# Side-chain replacements in a minibinder against a Prevotellaceae HAD hydrolase

The binder covers two helices and their neighbouring loops on the target, a HAD hydrolase, family IA, variant 3 domain protein from Prevotellaceae. This surface combines aliphatic side chains and a tyrosine with lysines, arginines and acidic residues.

Target sequence: MIRNIIFDMGGVIITINHQQAVVRFKALGLKDADRQLDPYEQQGIFGDLESGKINTAEFQSELSRQVGRELTYDECSYAWLGFVQDVPVKKLKTLEKLRHDGYRVILLSNTNPFVSDWVESNCFSSERKPLGNYFDAEYKSFEQHLMKPDEIFFRRVLTQENVLPSETLFVDDSPRNVAAASELGFKTFCPKNGEDWTENIYTYLNPQKI

Starting minibinder, 63 residues: MTEEEKFERFLRYFAGYLELFQEGEMSAEEIKEEAAVLAKMGIIPPEYQPLFEELMEYYEKKQ

In silico complex, binder last:
Amino acid sequence: MIRNIIFDMGGVIITINHQQAVVRFKALGLKDADRQLDPYEQQGIFGDLESGKINTAEFQSELSRQVGRELTYDECSYAWLGFVQDVPVKKLKTLEKLRHDGYRVILLSNTNPFVSDWVESNCFSSERKPLGNYFDAEYKSFEQHLMKPDEIFFRRVLTQENVLPSETLFVDDSPRNVAAASELGFKTFCPKNGEDWTENIYTYLNPQKI
Amino acid sequence: MTEEEKFERFLRYFAGYLELFQEGEMSAEEIKEEAAVLAKMGIIPPEYQPLFEELMEYYEKKQ
């Protein structure tokens, strides 16, 4: 019986436009942005930011050095938010419905402070609720200093939430993350970026009788 | 910002978008939409938005 659901943020809740972020960083002057913002493994200061090795000020300073001018927080934030194509309200409402149905709903995200600041602001959704209001718990890579698909990150969540992998559905659009979770005994679901999974997710859950 | 800093900011953004245009990564229309957003946010000085658009149209026709 599934009792818990762990959701990825990017590609699952938020529809991602990777190329939009790349062109925004290129417009700042970062000519190799496509290499540094690798879809599977972010390089240099991009990876360091996501893992929590550096903070927003350190990222801003080093990016400024690389592009040859002083960048503001707002310039860096605008470029990072290029990843955000859409925040479908139907998905947010489904998170609320799953919690009402008795599932524990948990976020497990490889993300960074720029995107996190925005998703936890009043500007995030048309419902004017921060992302955190839709979850019972949140685990973000830059705060935990751990990254998916590292098994330690998954085990951190299992331990802190006091849950079993066999009772937990892990939902992530990355086949690599899904494979790592499956190795640990999670039930898994791997939707595509932007896929409307709000009906299909119930085929992965046990039927619930209220 | 000084007037010189404003002009430098404008030039750097225009150069970045022009390169994206010339490499086929963004259309002139997409770039003008981005510039309008950046101007509204104050990231590009708003007084330079008309020049940005005029120059973008010039390079679009030149291609």

All structures and effects on binding described here come from computation rather than experiment. Each round compares a variant with the parent, the best design so far. Replacements are always in the binder, and target residues are identified as such.

## Helix 2 and the target's tyrosine

Round 1 combines Glu34Tyr and Val37Trp in binder helix 2. Glu34 forms a salt bridge with target Arg24 and a hydrogen bond with target Tyr78, against which Val37 rests. The result is a large predicted loss, with no reliable placement of the binder. Removing the charge, crowding the site with two large rings, or both could be responsible.

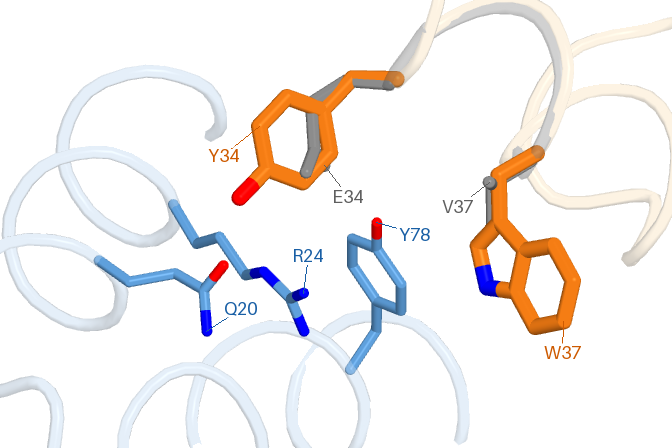
Glu34Tyr and Val37Trp overlaid on the parent's pose, with old side chains in gray, new ones in orange, and target Gln20, Arg24 and Tyr78 in blue. These views use one predicted model apiece and draw its polar contacts as dashes; the text goes by what most predictions agree on, which may be fewer bonds.

## Helix 1 and the flanking contacts

Round 2 makes Tyr17Trp in helix 1, Met26Tyr in the following loop and Val37Leu in helix 2. The original residues touch target Ala27, Val23 and Tyr78, respectively. The variant is predicted to bind far worse, and its position on the target is uncertain. All three side chains grow, so the interface may lack room for them together.

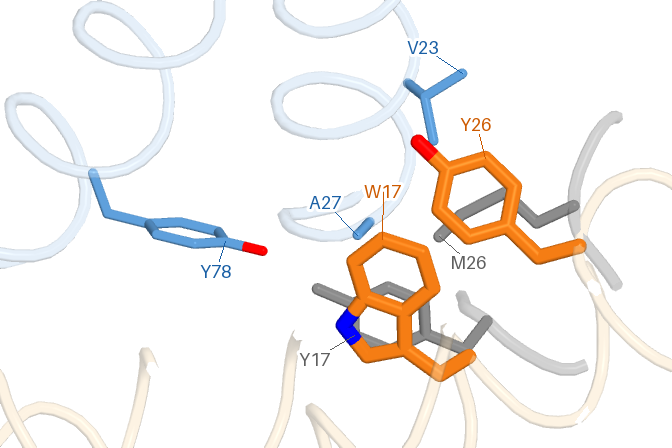
Tyr17Trp and Met26Tyr near target Val23, Ala27 and Tyr78.

Round 3 pairs Tyr17Met with Leu20Val. Tyr17 lies against target Ala27, while Leu20 spans target Val23, Lys26 and Ala27. The pair is expected to hurt. Met17 keeps its contact, but Val20 reaches only target Val23. Reduced coverage of this nonpolar patch plausibly outweighs the extra packing of binder Glu34 and Ile43 against target Tyr78.

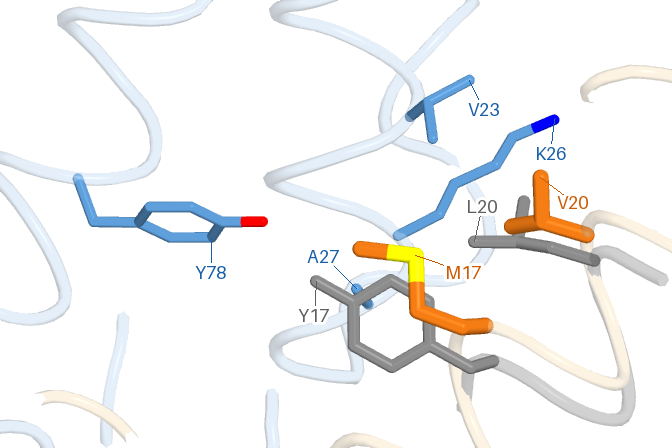
Leu20Val and Tyr17Met with target Val23, Lys26, Ala27 and Tyr78.

Round 4 introduces Tyr13Ile and Val37Ile. Tyr13, in helix 1, contacts target Leu28 and Glu75 and hydrogen-bonds to the latter, while Val37 meets target Tyr78. The variant is predicted to bind better and becomes the parent. Ile13 only grazes the target, and Ile37 stays on target Tyr78, which gains a hydrogen bond from binder Tyr17 and contact with binder Ile43. Binder Arg9 also forms a salt bridge with target Glu75. The smaller residue at position 13 may let its neighbours settle closer, although neither replacement is tested alone.

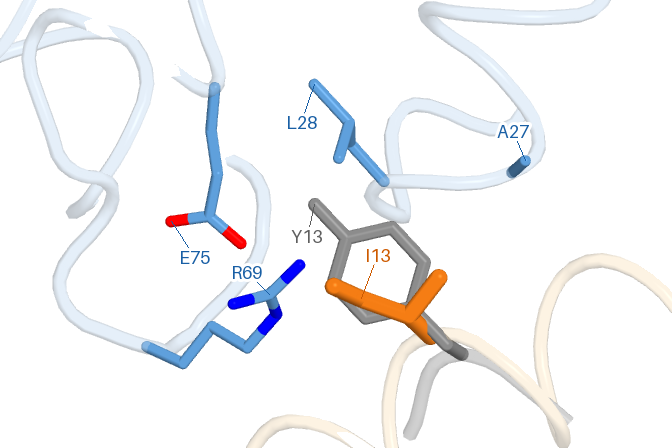
Tyr13Ile among target Ala27, Leu28, Arg69 and Glu75.

## The charged edges

Round 5 tests Arg9Ala and Ile43His. Arg9, in helix 1, pairs with target Glu75 while lying near the like charge of target Arg69. Ile43, in the loop after helix 2, contacts target Asp74, Glu75 and Tyr78. A large predicted loss follows, and no dependable complex emerges. Removing an ion pair while making a packing residue more polar may undermine this side of the interface.

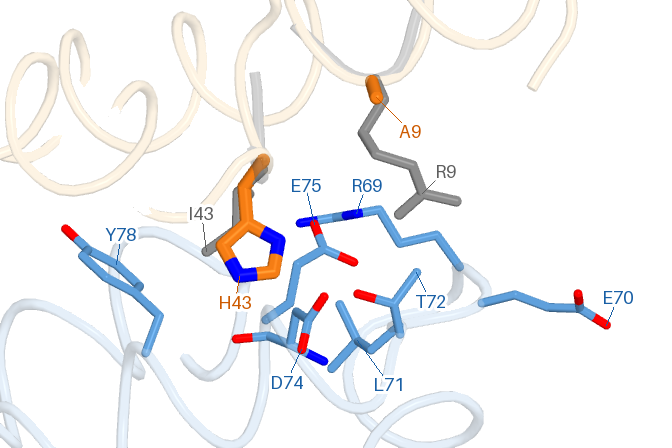
Ile43His and Arg9Ala overlaid on the parent's pose, near target Arg69, Asp74, Glu75 and Tyr78.

Round 6 brings together Arg12Phe, Glu19Lys and Glu34Gln. In helix 1, Arg12 leans on target Arg69 and Glu19 pairs with target Lys31, while Glu34 links target Arg24 and Tyr78. The set is expected to hurt considerably. Phe12 preserves the packing and Gln34 the hydrogen bond, but both salt bridges vanish and Lys19 sits near target Lys31. Poorer charge matching is the likely cause.

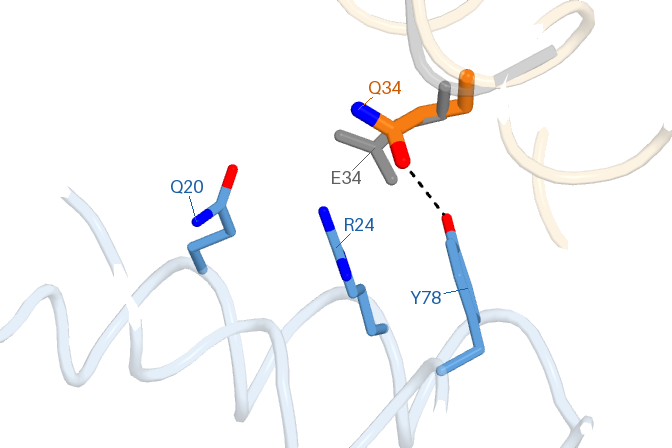
Glu34Gln beside target Gln20, Arg24 and Tyr78.

Round 7 applies Arg12Glu, at the contact with target Arg69, and Glu34Asp, at the link to target Arg24 and Tyr78. The variant is predicted to bind much worse. Yet Glu12 still touches the same arginine, and Asp34 retains both polar interactions and also rests against the tyrosine. The contacts do not explain this result.

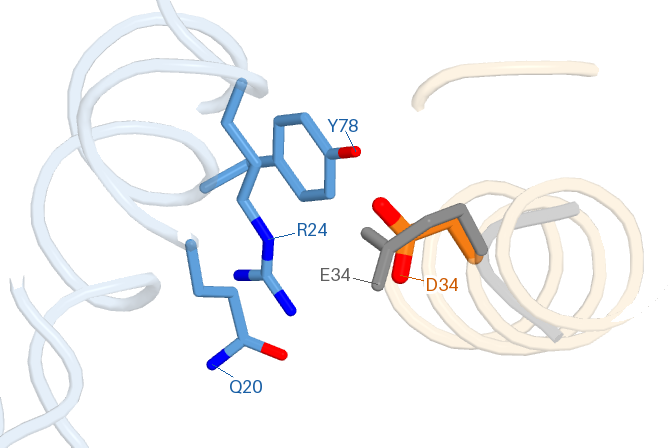
Glu34Asp beside target Gln20, Arg24 and Tyr78.

## Outside the contact surface

Round 8 makes Pro45Thr in the loop after helix 2 and Tyr59Ala in helix 3. Neither original residue touches the target consistently. The outcome is a predicted gain, and both replacements are carried forward. The new residues also lack stable contacts, while binder Arg9 loses both its proximity to target Arg69 and its salt bridge with target Glu75. An indirect effect on the binder's shape is possible, but the contacts offer no clear reason.

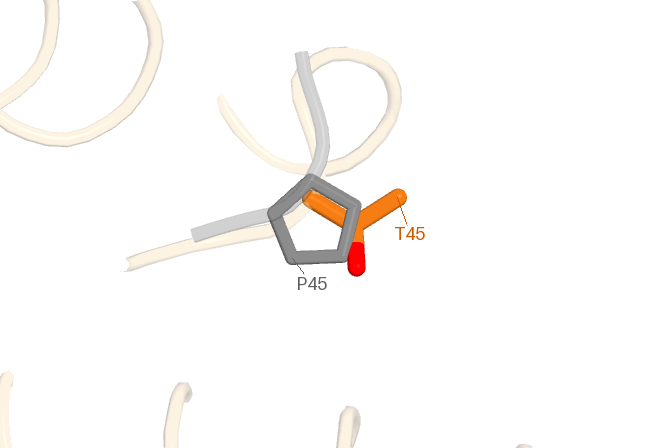
Pro45Thr, with no target residue near enough to be drawn.

## The nonpolar patch and the binder's loops

Round 9 combines Gly16Phe and Leu20Met in helix 1. Gly16 just brushes target Ala27, and Leu20 covers target Val23, Lys26 and Ala27. The predicted loss is large, and the binder cannot be placed with confidence. A phenyl ring may not fit where glycine approaches the target, though the more flexible methionine could also contribute.

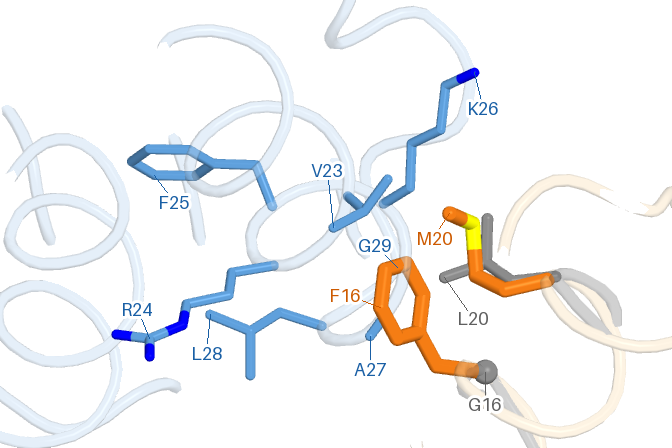
Leu20Met and Gly16Phe overlaid on the parent's pose, along target Val23 through Gly29.

Round 10 introduces Arg12Ala, Phe21Trp and Ile43Val. Arg12 contacts target Arg69, Phe21 in helix 1 has no lasting target contact, and Ile43 meets target Asp74, Glu75 and Tyr78. The combination is expected to help and becomes the parent. Ala12 still touches target Arg69, and Val43 keeps target Glu75 and Tyr78. Binder Arg9, again near target Arg69 and paired with target Glu75, adds a hydrogen bond to the backbone of target Glu70 and packing against target Thr72. Trimming one arginine may give the other room, but the three replacements cannot be separated.

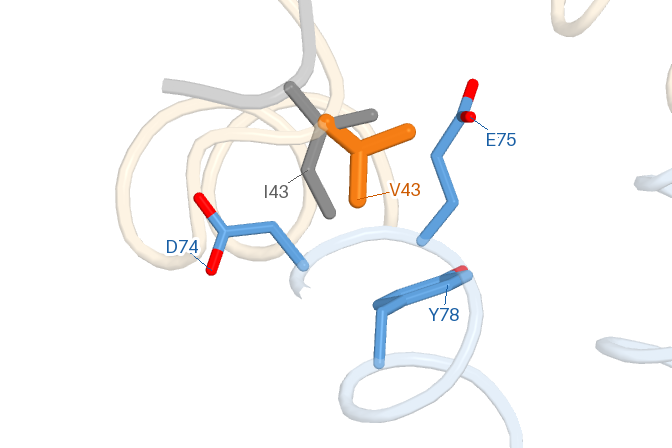
Ile43Val against target Asp74, Glu75 and Tyr78.

Round 11 tests Tyr17Ala and Met26Val. Tyr17 rests on target Ala27 and hydrogen-bonds to target Tyr78, while Met26 touches target Val23. The variant is predicted to bind far worse. Val26 holds its contact, but Ala17 scarcely reaches the target, and binder Glu34 loses its packing against target Tyr78. Removing a ring that connects both target helices is a likely explanation.

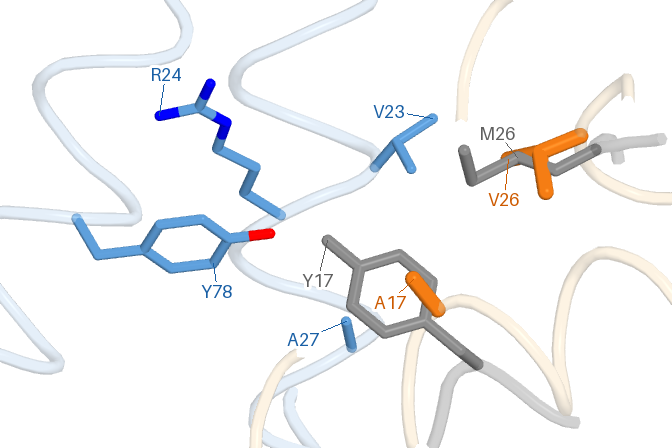
Tyr17Ala and Met26Val with target Val23, Arg24, Ala27 and Tyr78.

Round 12 pairs Gly16Asn, at the light contact with target Ala27, with Met26Ile, at the contact with target Val23. Predicted binding is essentially unchanged, so the parent stays. Ile26 maintains its packing, and Asn16 lies against target Ala27 and hydrogen-bonds to its backbone. Among other shifts, binder Ile13 loses the packing it has in the parent against target Ala27 and Leu28. These changes may roughly cancel.

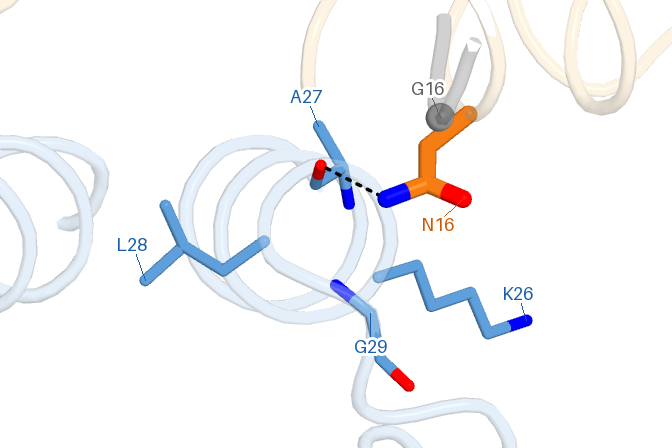
Gly16Asn beside target Lys26, Ala27, Leu28 and Gly29.

Round 13 makes Leu20Ala and Ile37Lys. Leu20 sits over target Val23, Lys26 and Ala27, and Ile37 over target Tyr78. The pair is expected to hurt badly, and no trustworthy bound arrangement results. Shortening one side chain and charging the other probably weakens nonpolar packing on both target helices.

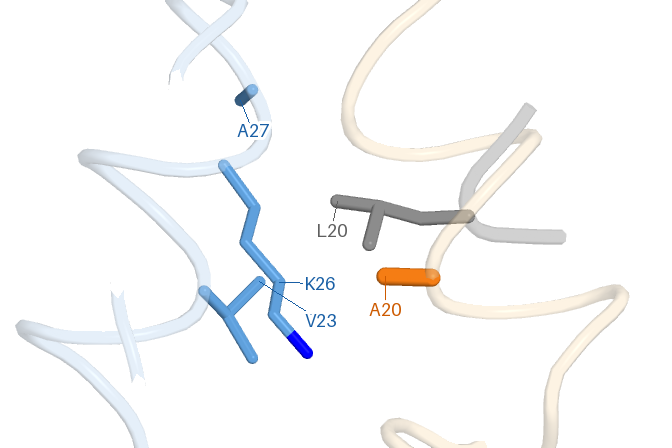
Leu20Ala facing target Val23, Lys26 and Ala27.

## The salt bridges and their neighbours

Round 14 combines Arg9Tyr and Gly16Thr. Arg9 engages target Glu70, Thr72 and Glu75, whereas Gly16 only skims target Ala27. The result is a large predicted loss. Tyr9 touches and hydrogen-bonds to target Glu75 but lacks the salt bridge and loop contacts, and binder Ala12 and Ile13 lose their packing. Thr16 makes the same contacts as the asparagine tolerated in round 12, which suggests, without proving, that the cost lies mainly at position 9.

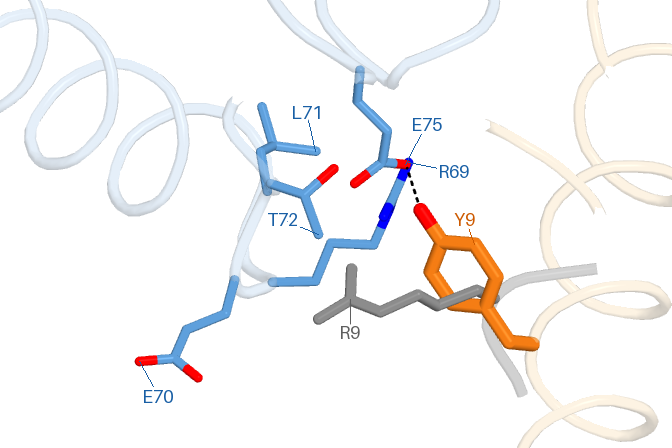
Arg9Tyr near target Arg69, Glu70, Thr72 and Glu75.

Round 15 applies Arg9Trp, Glu19Gln and Leu20Glu. Arg9 and Glu19 form salt bridges with target Glu75 and Lys31, respectively, and Leu20 covers the patch around target Val23. The variant is predicted to bind much worse, with no well-defined complex. It gives up two ion pairs and puts a carboxylate on a largely nonpolar surface, any of which could be costly.

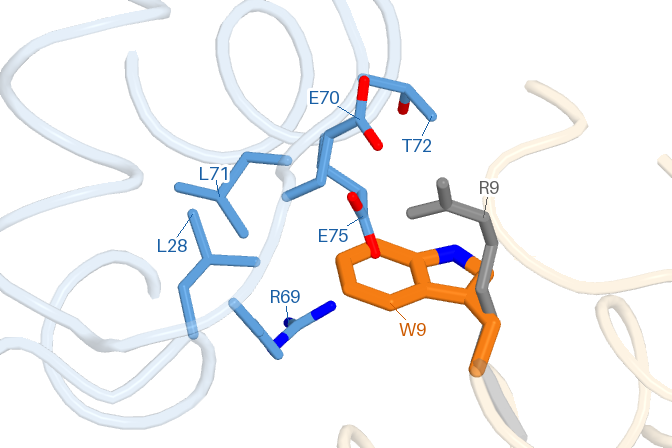
Arg9Trp overlaid on the parent's pose, near target Leu28, Arg69, Glu70, Thr72 and Glu75.

Round 16 tests Glu25Gln and Glu34Val. Glu25, in the loop after helix 1, pairs with target Lys26, and Glu34 engages target Arg24 and Tyr78. The predicted loss is large, and the binding geometry is left unresolved. Both replacements remove a negative charge, probably leaving two basic target residues without partners.

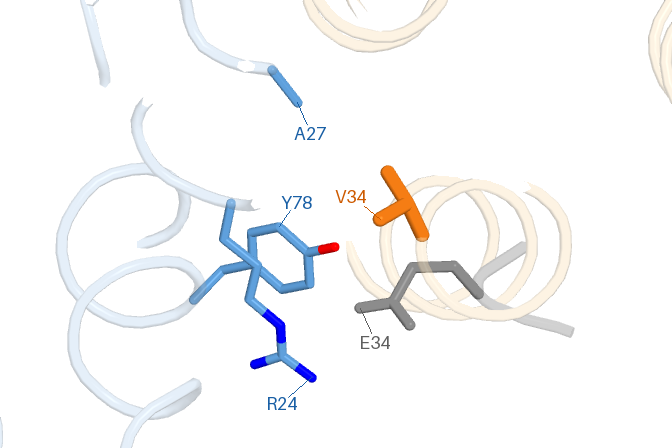
Glu34Val overlaid on the parent's pose, with target Arg24, Ala27 and Tyr78.

Round 17 introduces Leu20Tyr, Glu34Leu and Met41Val. Leu20 contacts target Val23, Lys26 and Ala27; Glu34 links target Arg24 and Tyr78; and Met41, in helix 2, lies on target Tyr78 and Leu81. The set is expected to hurt greatly, and the variant finds no convincing position. Added bulk at position 20, lost polar bonds at 34 and shorter reach at 41 are all plausible causes.

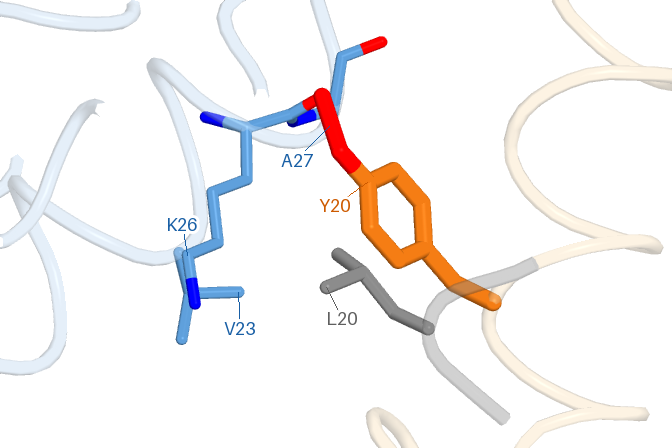
Leu20Tyr facing target Val23, Lys26 and Ala27.

## The whole interface

The best design is the variant from round 10, which is predicted to bind far better than the starting minibinder. It carries Arg12Ala, Tyr13Ile, Phe21Trp, Val37Ile, Ile43Val, Pro45Thr and Tyr59Ala.

Final sequence: MTEEEKFERFLAIFAGYLELWQEGEMSAEEIKEEAAILAKMGVITPEYQPLFEELMEYAEKKQ

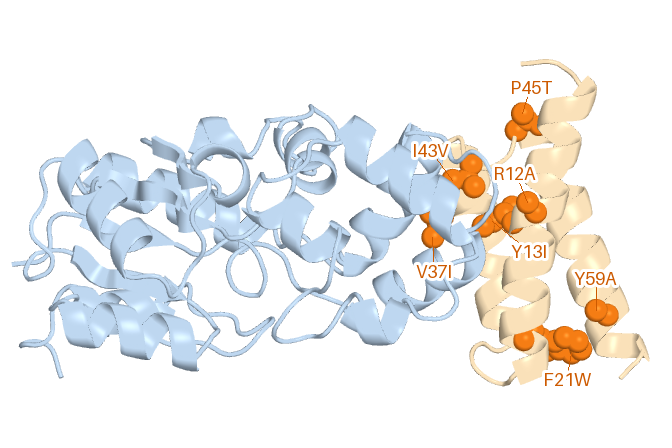
The final complex, with the target in pale blue, the binder in pale orange and side chains that differ from the start as orange spheres.

The predictions favor medium-sized nonpolar side chains over both target helices. Binder Ile13, Leu20 and Met26 cover the patch formed by target Val23, Lys26, Ala27 and Leu28, while binder Ile37, Leu38, Met41 and Val43 surround target Tyr78. A tyrosine at binder position 17 joins the two regions through its ring and hydroxyl group, and alanine suffices at position 12.

Around this core, the predictions favor complementary charges: glutamates at binder positions 19, 25 and 34 for target Lys31, Lys26 and Arg24, and an arginine at position 9 for target Glu75 and the adjoining loop. They disfavor variants that remove these charges, shorten positions 17, 20 or 34, put large rings at 16, 20, 26 or 37, or introduce charge at 20 or 37. Because every round changes several residues, these preferences are inferred from combinations rather than established for single positions.